User: The target is the transcription regulator AsnC/Lrp ligand binding domain-containing protein from Actinomycetota.

Target sequence: MGFDVEVVVTLKAAPTDVLMKELDHHFEVAGHQPGTKTVELIEHVAVADEADAIAFVKSLVLEAIPPNAVITSITAIPG

Starting minibinder: MSLRERLRRRLEIREAYEEKLENLLEALIANLEQVFEKMEEVLEDPDSEDAEKRLEHLMKRFLQTRNFFSSQFKKALEEYEEALEEAEEEEQ

The two are predicted to dock like this:
Amino acid sequence: MGFDVEVVVTLKAAPTDVLMKELDHHFEVAGHQPGTKTVELIEHVAVADEADAIAFVKSLVLEAIPPNAVITSITAIPG
Amino acid sequence: MSLRERLRRRLEIREAYEEKLENLLEALIANLEQVFEKMEEVLEDPDSEDAEKRLEHLMKRFLQTRNFFSSQFKKALEEYEEALEEAEEEEQ
């Protein structure tokens, strides 16, 4: 019952270890491939409507990332 | 449009609104229960290095959850009121 919402965030510079540790506390999965300026986040939410799940996780991510960062992808997967 | 048809249409609008409210309430409750479950897990080992940070995060998540769904309830009410106004205009 719910969605796994996958979010890709693009930063101005590669994420610091401090940022990645904080994101790991906020989200179920926080990952970064070395050599990139992107962070991959996954959060499960108990929301039956796909659009509501996306909106909810988007609001969570925007509060956790630097203000100059951009969400470049958001995908909800039932599960 | 007959009186029966106008009443049926307004009933359909109300039923859609009630279903939206039920879905929002169920989602609010489920997500708050998840926050509580995680808080209980942290409190089982309160001396862990990250316990205070995890509780701080969970408190923020509680407020984010409450605020998001509160705004969704207000939005659902506004949409319901707009749907009723549109129905009334089309009946004239």
């Amino acid at each position: 019952m719910g969605f796994d919402v996958e979010v890709v965030v693009t930063l101005k510079a590669a994420p610091t270890d401090v940022l990645m540790k904080e994101l790991d506390h906020h989200f179920e999965v926080a990952g970064h491939q070395p050599g990139t300026k992107t962070v991959e986040l996954i959060e499960h939410v108990a929301v039956a409507d796909e659009a509501d799940a996306i909106a909810f996780v988007k609001s969570l991510v925007l509060e956790a990332i630097p203000p100059n960062a951009v969400i470049t992808s958001i995908t909800a997967i039932p599960g | 449009m007959s009186l029966r048809e106008r009443l049926r249409r307004r009933l359909e609008i109300r039923e859609a609104y009630e279903e939206k409210l039920e879905n929002l309430l169920e989602a609010l409750i489920a997500n708050l229960e998840q926050v509580f479950e995680k808080m209980e897990e942290v409190l089982e080992d309160p001396d862990s290095e990250d316990a205070e940070k995890r509780l701080e995060h969970l408190m923020k998540r509680f407020l984010q959850t409450r605020n998001f769904f509160s705004s969704q309830f207000k939005k659902a009410l506004e949409e319901y009121e707009e749907a009723l106004e549109e129905a009334e205009e089309e009946e004239q």

Reply: All structures and binding effects discussed here are computed rather than measured.

User: What does K75R do to the binder?

Reply: Predicted binding is essentially unchanged. Neither lysine nor arginine at this position on the binder's second helix makes a steady target contact, so the swap preserves a charge that has no partner. The starting design remains the running best.

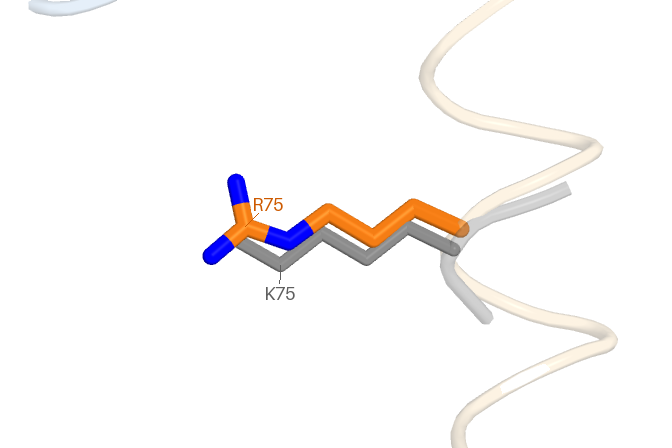
Close-up of K75R, with the old side chain gray and the new one orange; target residues, blue in these views, are too distant to appear here. The close-ups each come from a single predicted structure, whose polar contacts are dashed; the discussion ignores those that don't recur across predictions.

User: What about A27S+A30L, on the first helix?

Reply: The calculation has no real preference, and the pair is not kept. S27 rests against the target's V47, as alanine does, and adds a hydrogen bond to the backbone of target A48. L30 packs against target M1 and A46, whereas A30 only grazes A46. These extra contacts bring no predicted gain.

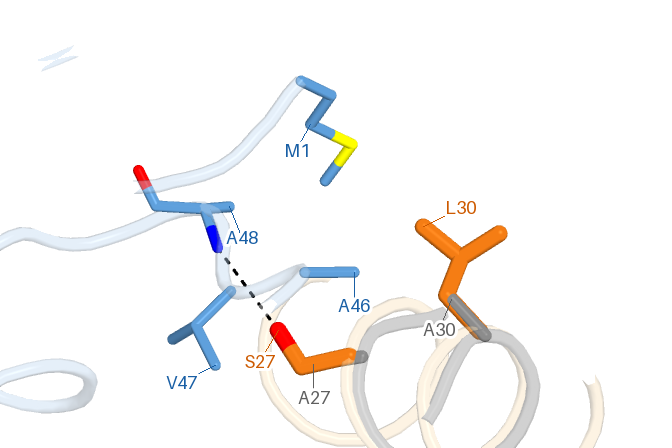
A27S+A30L with the target's M1, A46, V47 and A48.

User: And H57I?

Reply: It is predicted to strengthen binding and becomes the running best. Before and after, this second-helix residue lies against the target's helical H25 and H26. Isoleucine may offer their rings a better nonpolar surface without burying polar atoms of its own. Elsewhere, binder Q72 gains a hydrogen bond to target D52.

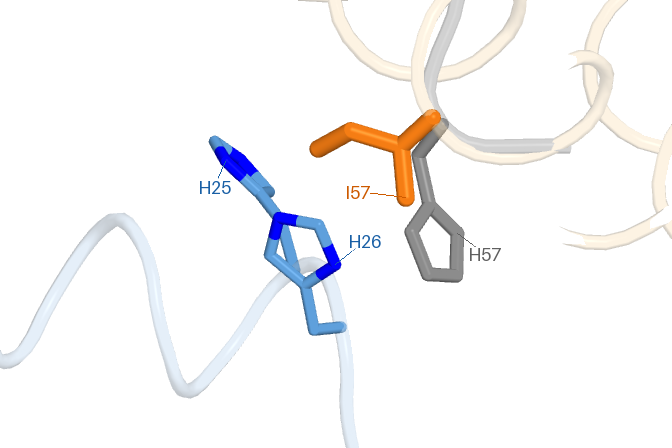
H57I beside the target's H25 and H26.

User: With I57 in place, how does K38S+F68Y fare?

Reply: The calculation strongly disfavors it, so it is dropped. In the running best, the binder's K38 only brushes target E43, while its F68 packs against A55 and F56 on a target helix. The variant has no reliable docked structure, so new contacts cannot be read, and this pair alone cannot show which mutation is responsible.

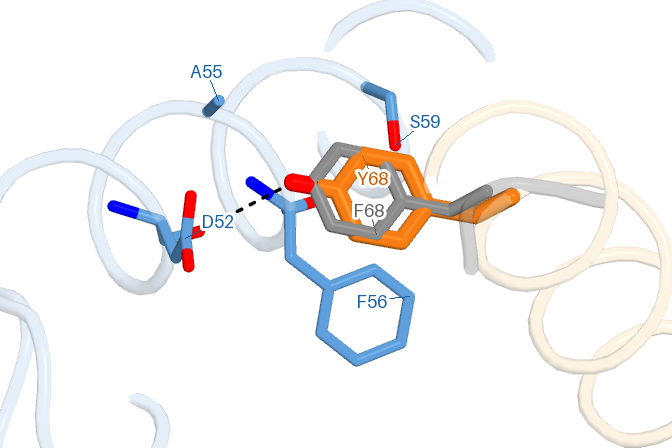
F68Y with the target's D52, A55, F56 and S59.

User: What happens with A27S+F68K?

Reply: Binding is predicted to weaken sharply, and the pair is discarded. The model cannot place this binder with confidence. Serine at 27, where alanine touches target V47, was tolerated alongside A30L. Suspicion therefore falls on K68, which would bring a charge to the nonpolar target surface that F68 covers.

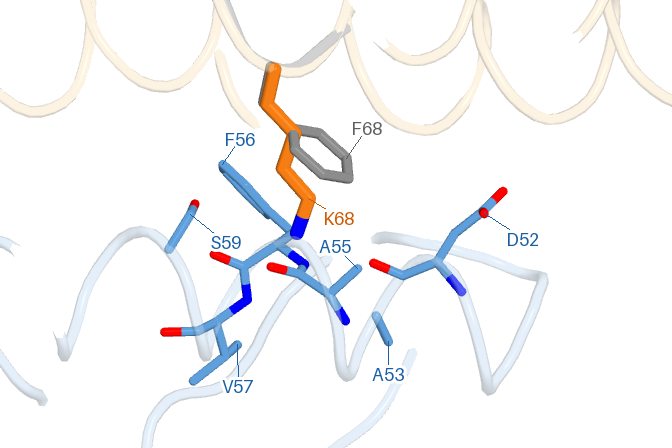
F68K, with the variant laid onto the earlier design's pose, near the target's D52, A53, A55, F56, V57 and S59.

User: How about K38R?

Reply: Predicted binding stays about level. Arginine reaches from the first helix to form a salt bridge with E43 on a target strand, which lysine hardly contacts, and binder D50 settles against target H25. The bridge may only just repay the cost of shedding water from its charges. The H57I design is still the running best.

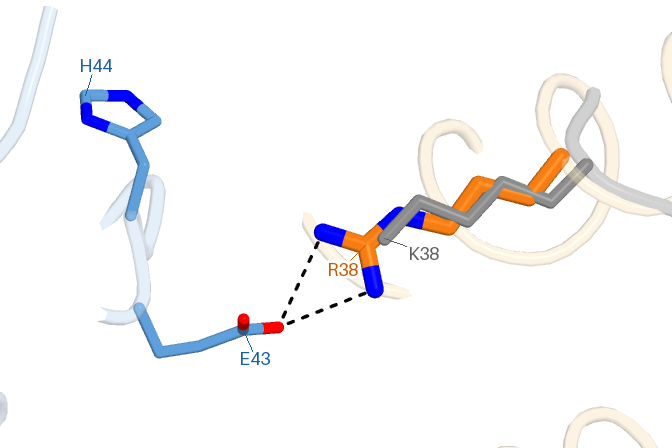
K38R next to the target's E43 and H44.

User: And N31D+S48A?

Reply: This variant is neither favored nor disfavored, and it is set aside. Like asparagine, D31 packs against the target's loop residue A46 and hydrogen-bonds to its backbone. Binder position 48, in a loop, has no lasting target contact as serine or alanine. The binder's D50 and R54 gain packing on target H25, while its F69 loses packing on target F56.

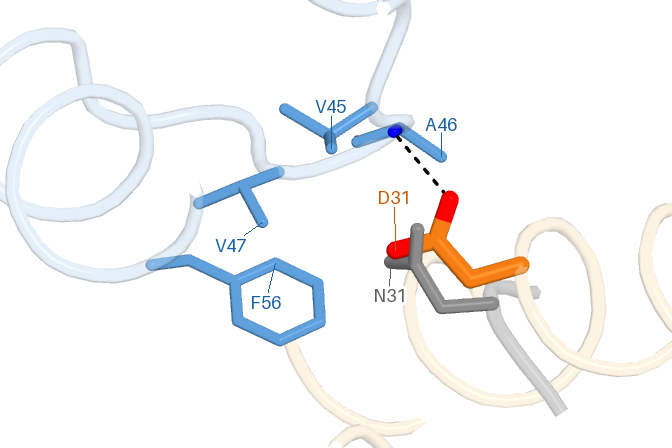
N31D with the target's V45, A46, V47 and F56.

User: Does N23D make a difference?

Reply: Hardly any, by the calculation. This first-helix position makes no steady target contact with either side chain, so the added negative charge has little to act on. N23 stays.

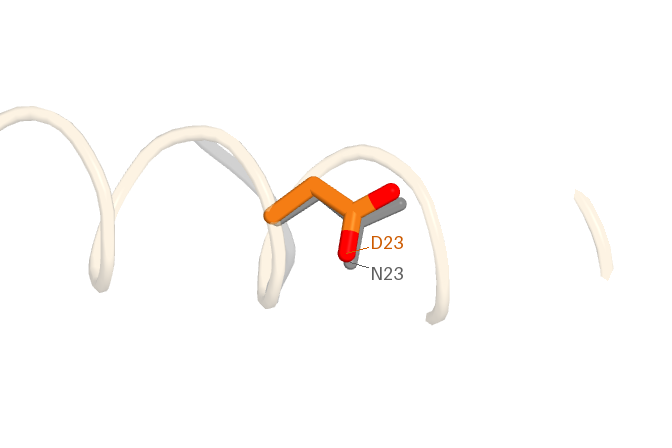
Close-up of N23D, with no target residue near enough to draw.

User: What does F68Y do alone?

Reply: It is predicted to weaken binding greatly and is rejected. Y68 still packs against the target's A55 and F56, but binder F69 loses its packing on F56, and binder Q72 loses its hydrogen bond to target D52. The added hydroxyl probably fits poorly and displaces the neighboring side chains. This mutation could by itself account for the K38S+F68Y result.

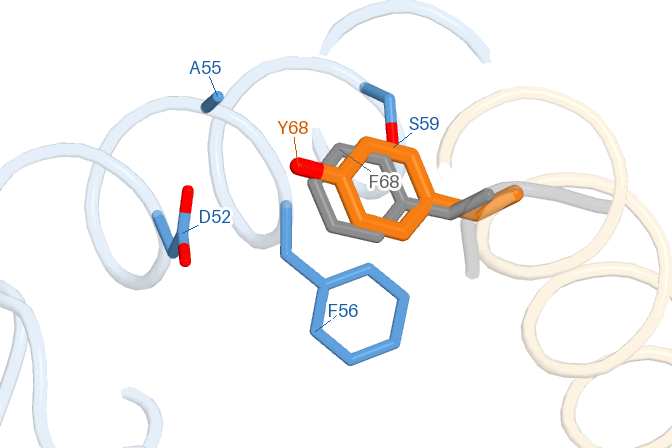
F68Y among the target's D52, A55, F56 and S59.

User: What about R61F?

Reply: R61F is heavily disfavored by the calculation, so arginine stays. From the second helix, R61 hydrogen-bonds to the backbone of target H26, forms a salt bridge with target E43 and packs against target L60. Phenylalanine could supply packing but neither polar interaction, which likely explains why no dependable binding pose emerges.

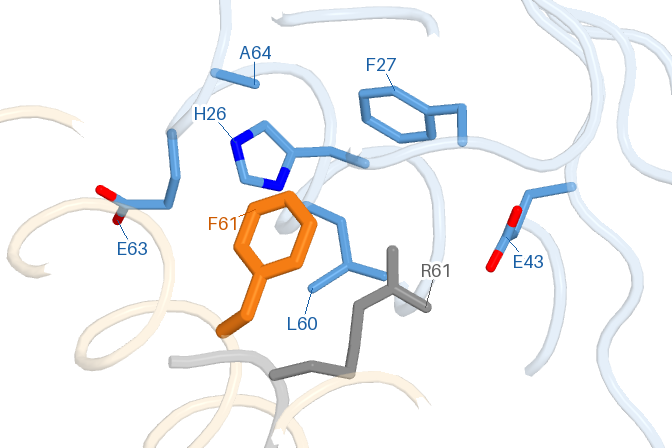
R61F with the target's H26, F27, E43, L60, E63 and A64.

User: And D50F?

Reply: Predicted binding barely moves, and the mutation is not adopted. D50, early in the second helix, only skims the target's K21 and H25, and F50 only skims H25. The position seems too peripheral for a large nonpolar ring to bury much surface.

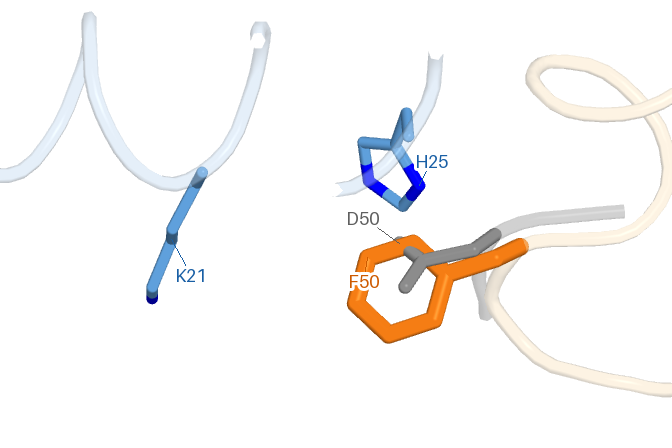
D50F near the target's K21 and H25.

User: How does F68M compare with the running best?

Reply: The prediction is for much weaker binding, so F68 is retained. Methionine keeps contact with target F56 but loses A55. The binder's K20, A27 and Q64 also lose a salt bridge to target D52, packing on V47 and packing on E63, respectively. Gains elsewhere, including a salt bridge from binder K60 to target E63, do not compensate. A flexible chain apparently cannot seat the binder as the flat ring does.

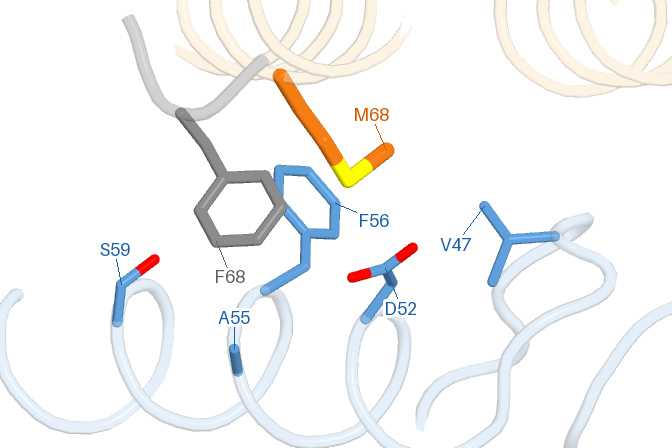
F68M with the target's V47, D52, A55, F56 and S59.

User: And A27M+F68L?

Reply: The calculation disfavors this pair by a wide margin, and it is not kept. M27 extends alanine's contact with target V47 to M1, A46 and A48, while L68 holds target F56 but loses A55. Among other shifts, binder T65 comes off F56, and target D52 loses its salt bridge with binder K20. Neither mutation is isolated, but the result fits a need for phenylalanine at 68.

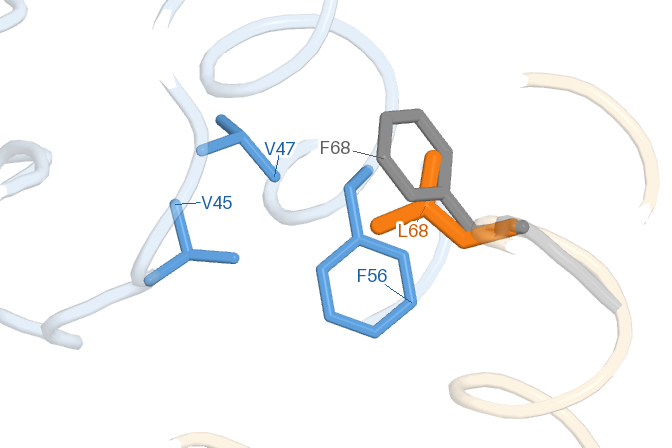
F68L, with the old binder laid onto the new pose, beside the target's V45, V47 and F56.

User: What comes of combining N31D+K38R?

Reply: Together they are predicted to strengthen binding, giving a new running best. D31 keeps asparagine's contacts with target A46 and adds packing on V45, while R38 turns a glancing contact with target E43 into a salt bridge. Binder Q34 gains a hydrogen bond to the backbone of target H44, binder A27 shifts from target V47 to A46, and F68 loses target A55. Neither mutation helped in its earlier variant, so they may cooperate in settling the first helix along the target strand.

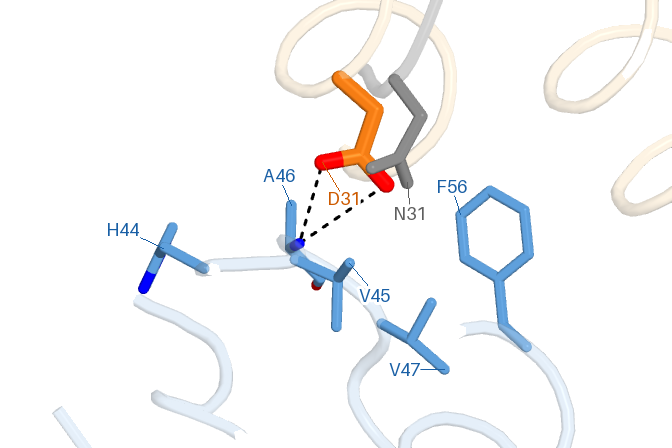
N31D with the target's H44, V45, A46, V47 and F56.

User: From there, what does Q34R+F69Y do?

Reply: It is favored by the calculation, and both mutations are carried forward. R34 trades glutamine's backbone hydrogen bond for packing on target H44 and a salt bridge with E28, another acidic strand residue. Y69 lightly touches target A46, V47 and F56, where F69 just grazes V47. At target D52, binder K75 gains a salt bridge and Q72 exchanges its hydrogen bond for packing. The new charge pairs are a plausible cause, but neither mutation can be credited alone.

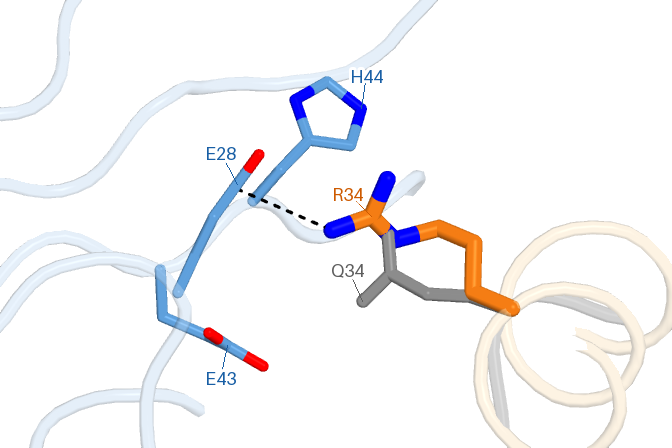
Q34R with the target's E28, E43 and H44.

User: And A30E?

Reply: The model predicts stronger binding, making this the running best. E30 packs against target A46, which alanine scarcely reaches. Binder Q72 regains its hydrogen bond to target D52, while binder T65 loses packing on target F56. Added reach may help, but leucine also reached A46 in A27S+A30L without benefit, so the contacts do not fully explain the gain.

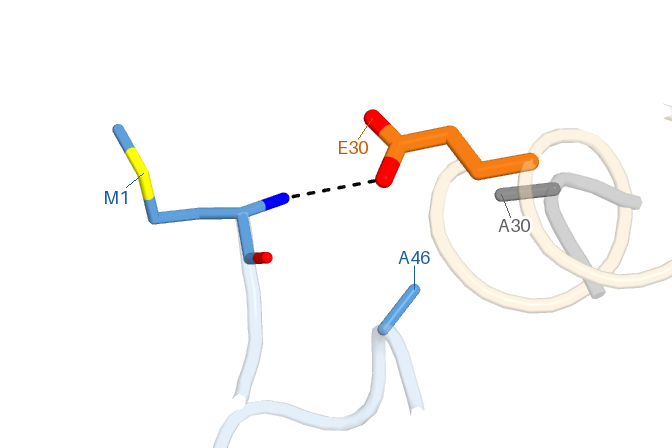
A30E beside the target's M1 and A46.

User: Which design is best overall, and what does this target want from a binder?

Reply: The best design carries A30E+N31D+Q34R+K38R+H57I+F69Y. It is predicted to bind far more strongly than the start, with a confidently modelled interface.

Final sequence: MSLRERLRRRLEIREAYEEKLENLLEALIEDLERVFERMEEVLEDPDSEDAEKRLEILMKRFLQTRNFYSSQFKKALEEYEEALEEAEEEEQ

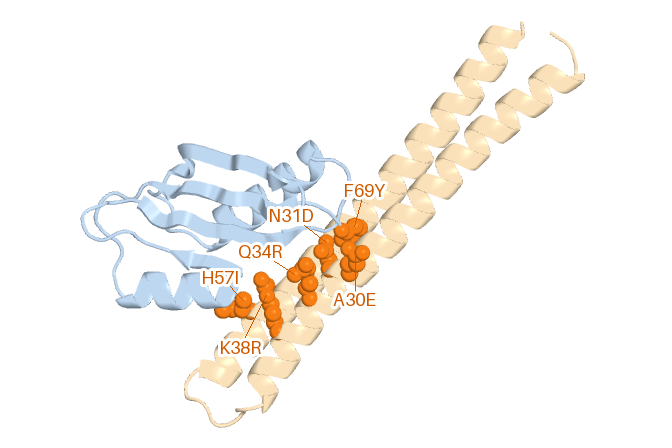
The whole final complex, with the target pale blue, the binder pale orange and side chains that differ from the start as orange spheres.

On the binder's second helix, the predictions favor keeping F68, which now packs against the target's V47, D52 and F56, and R61, which links target H26, E43 and L60. They prefer nonpolar isoleucine to histidine at 57, against target H25 and H26. Around these, binder Q72 and K75 engage target D52, K60 and Q64 engage target E63, and Y69 hydrogen-bonds to the backbone of target V47, although these contributions are not isolated.

On the first helix, they favor E30 and D31 against target A46, with D31 bonding to its backbone, and arginines at 34 and 38 facing the acidic E28 and E43. Apart from E30, the support for these comes from paired mutations.

The predictions argue against replacing F68, even with tyrosine or methionine, and against trading R61's polar contacts for an aromatic ring. They show no reward for a bulky ring at peripheral position 50, or for the changes at 23, 48 and 75 made while those positions lack a steady target contact.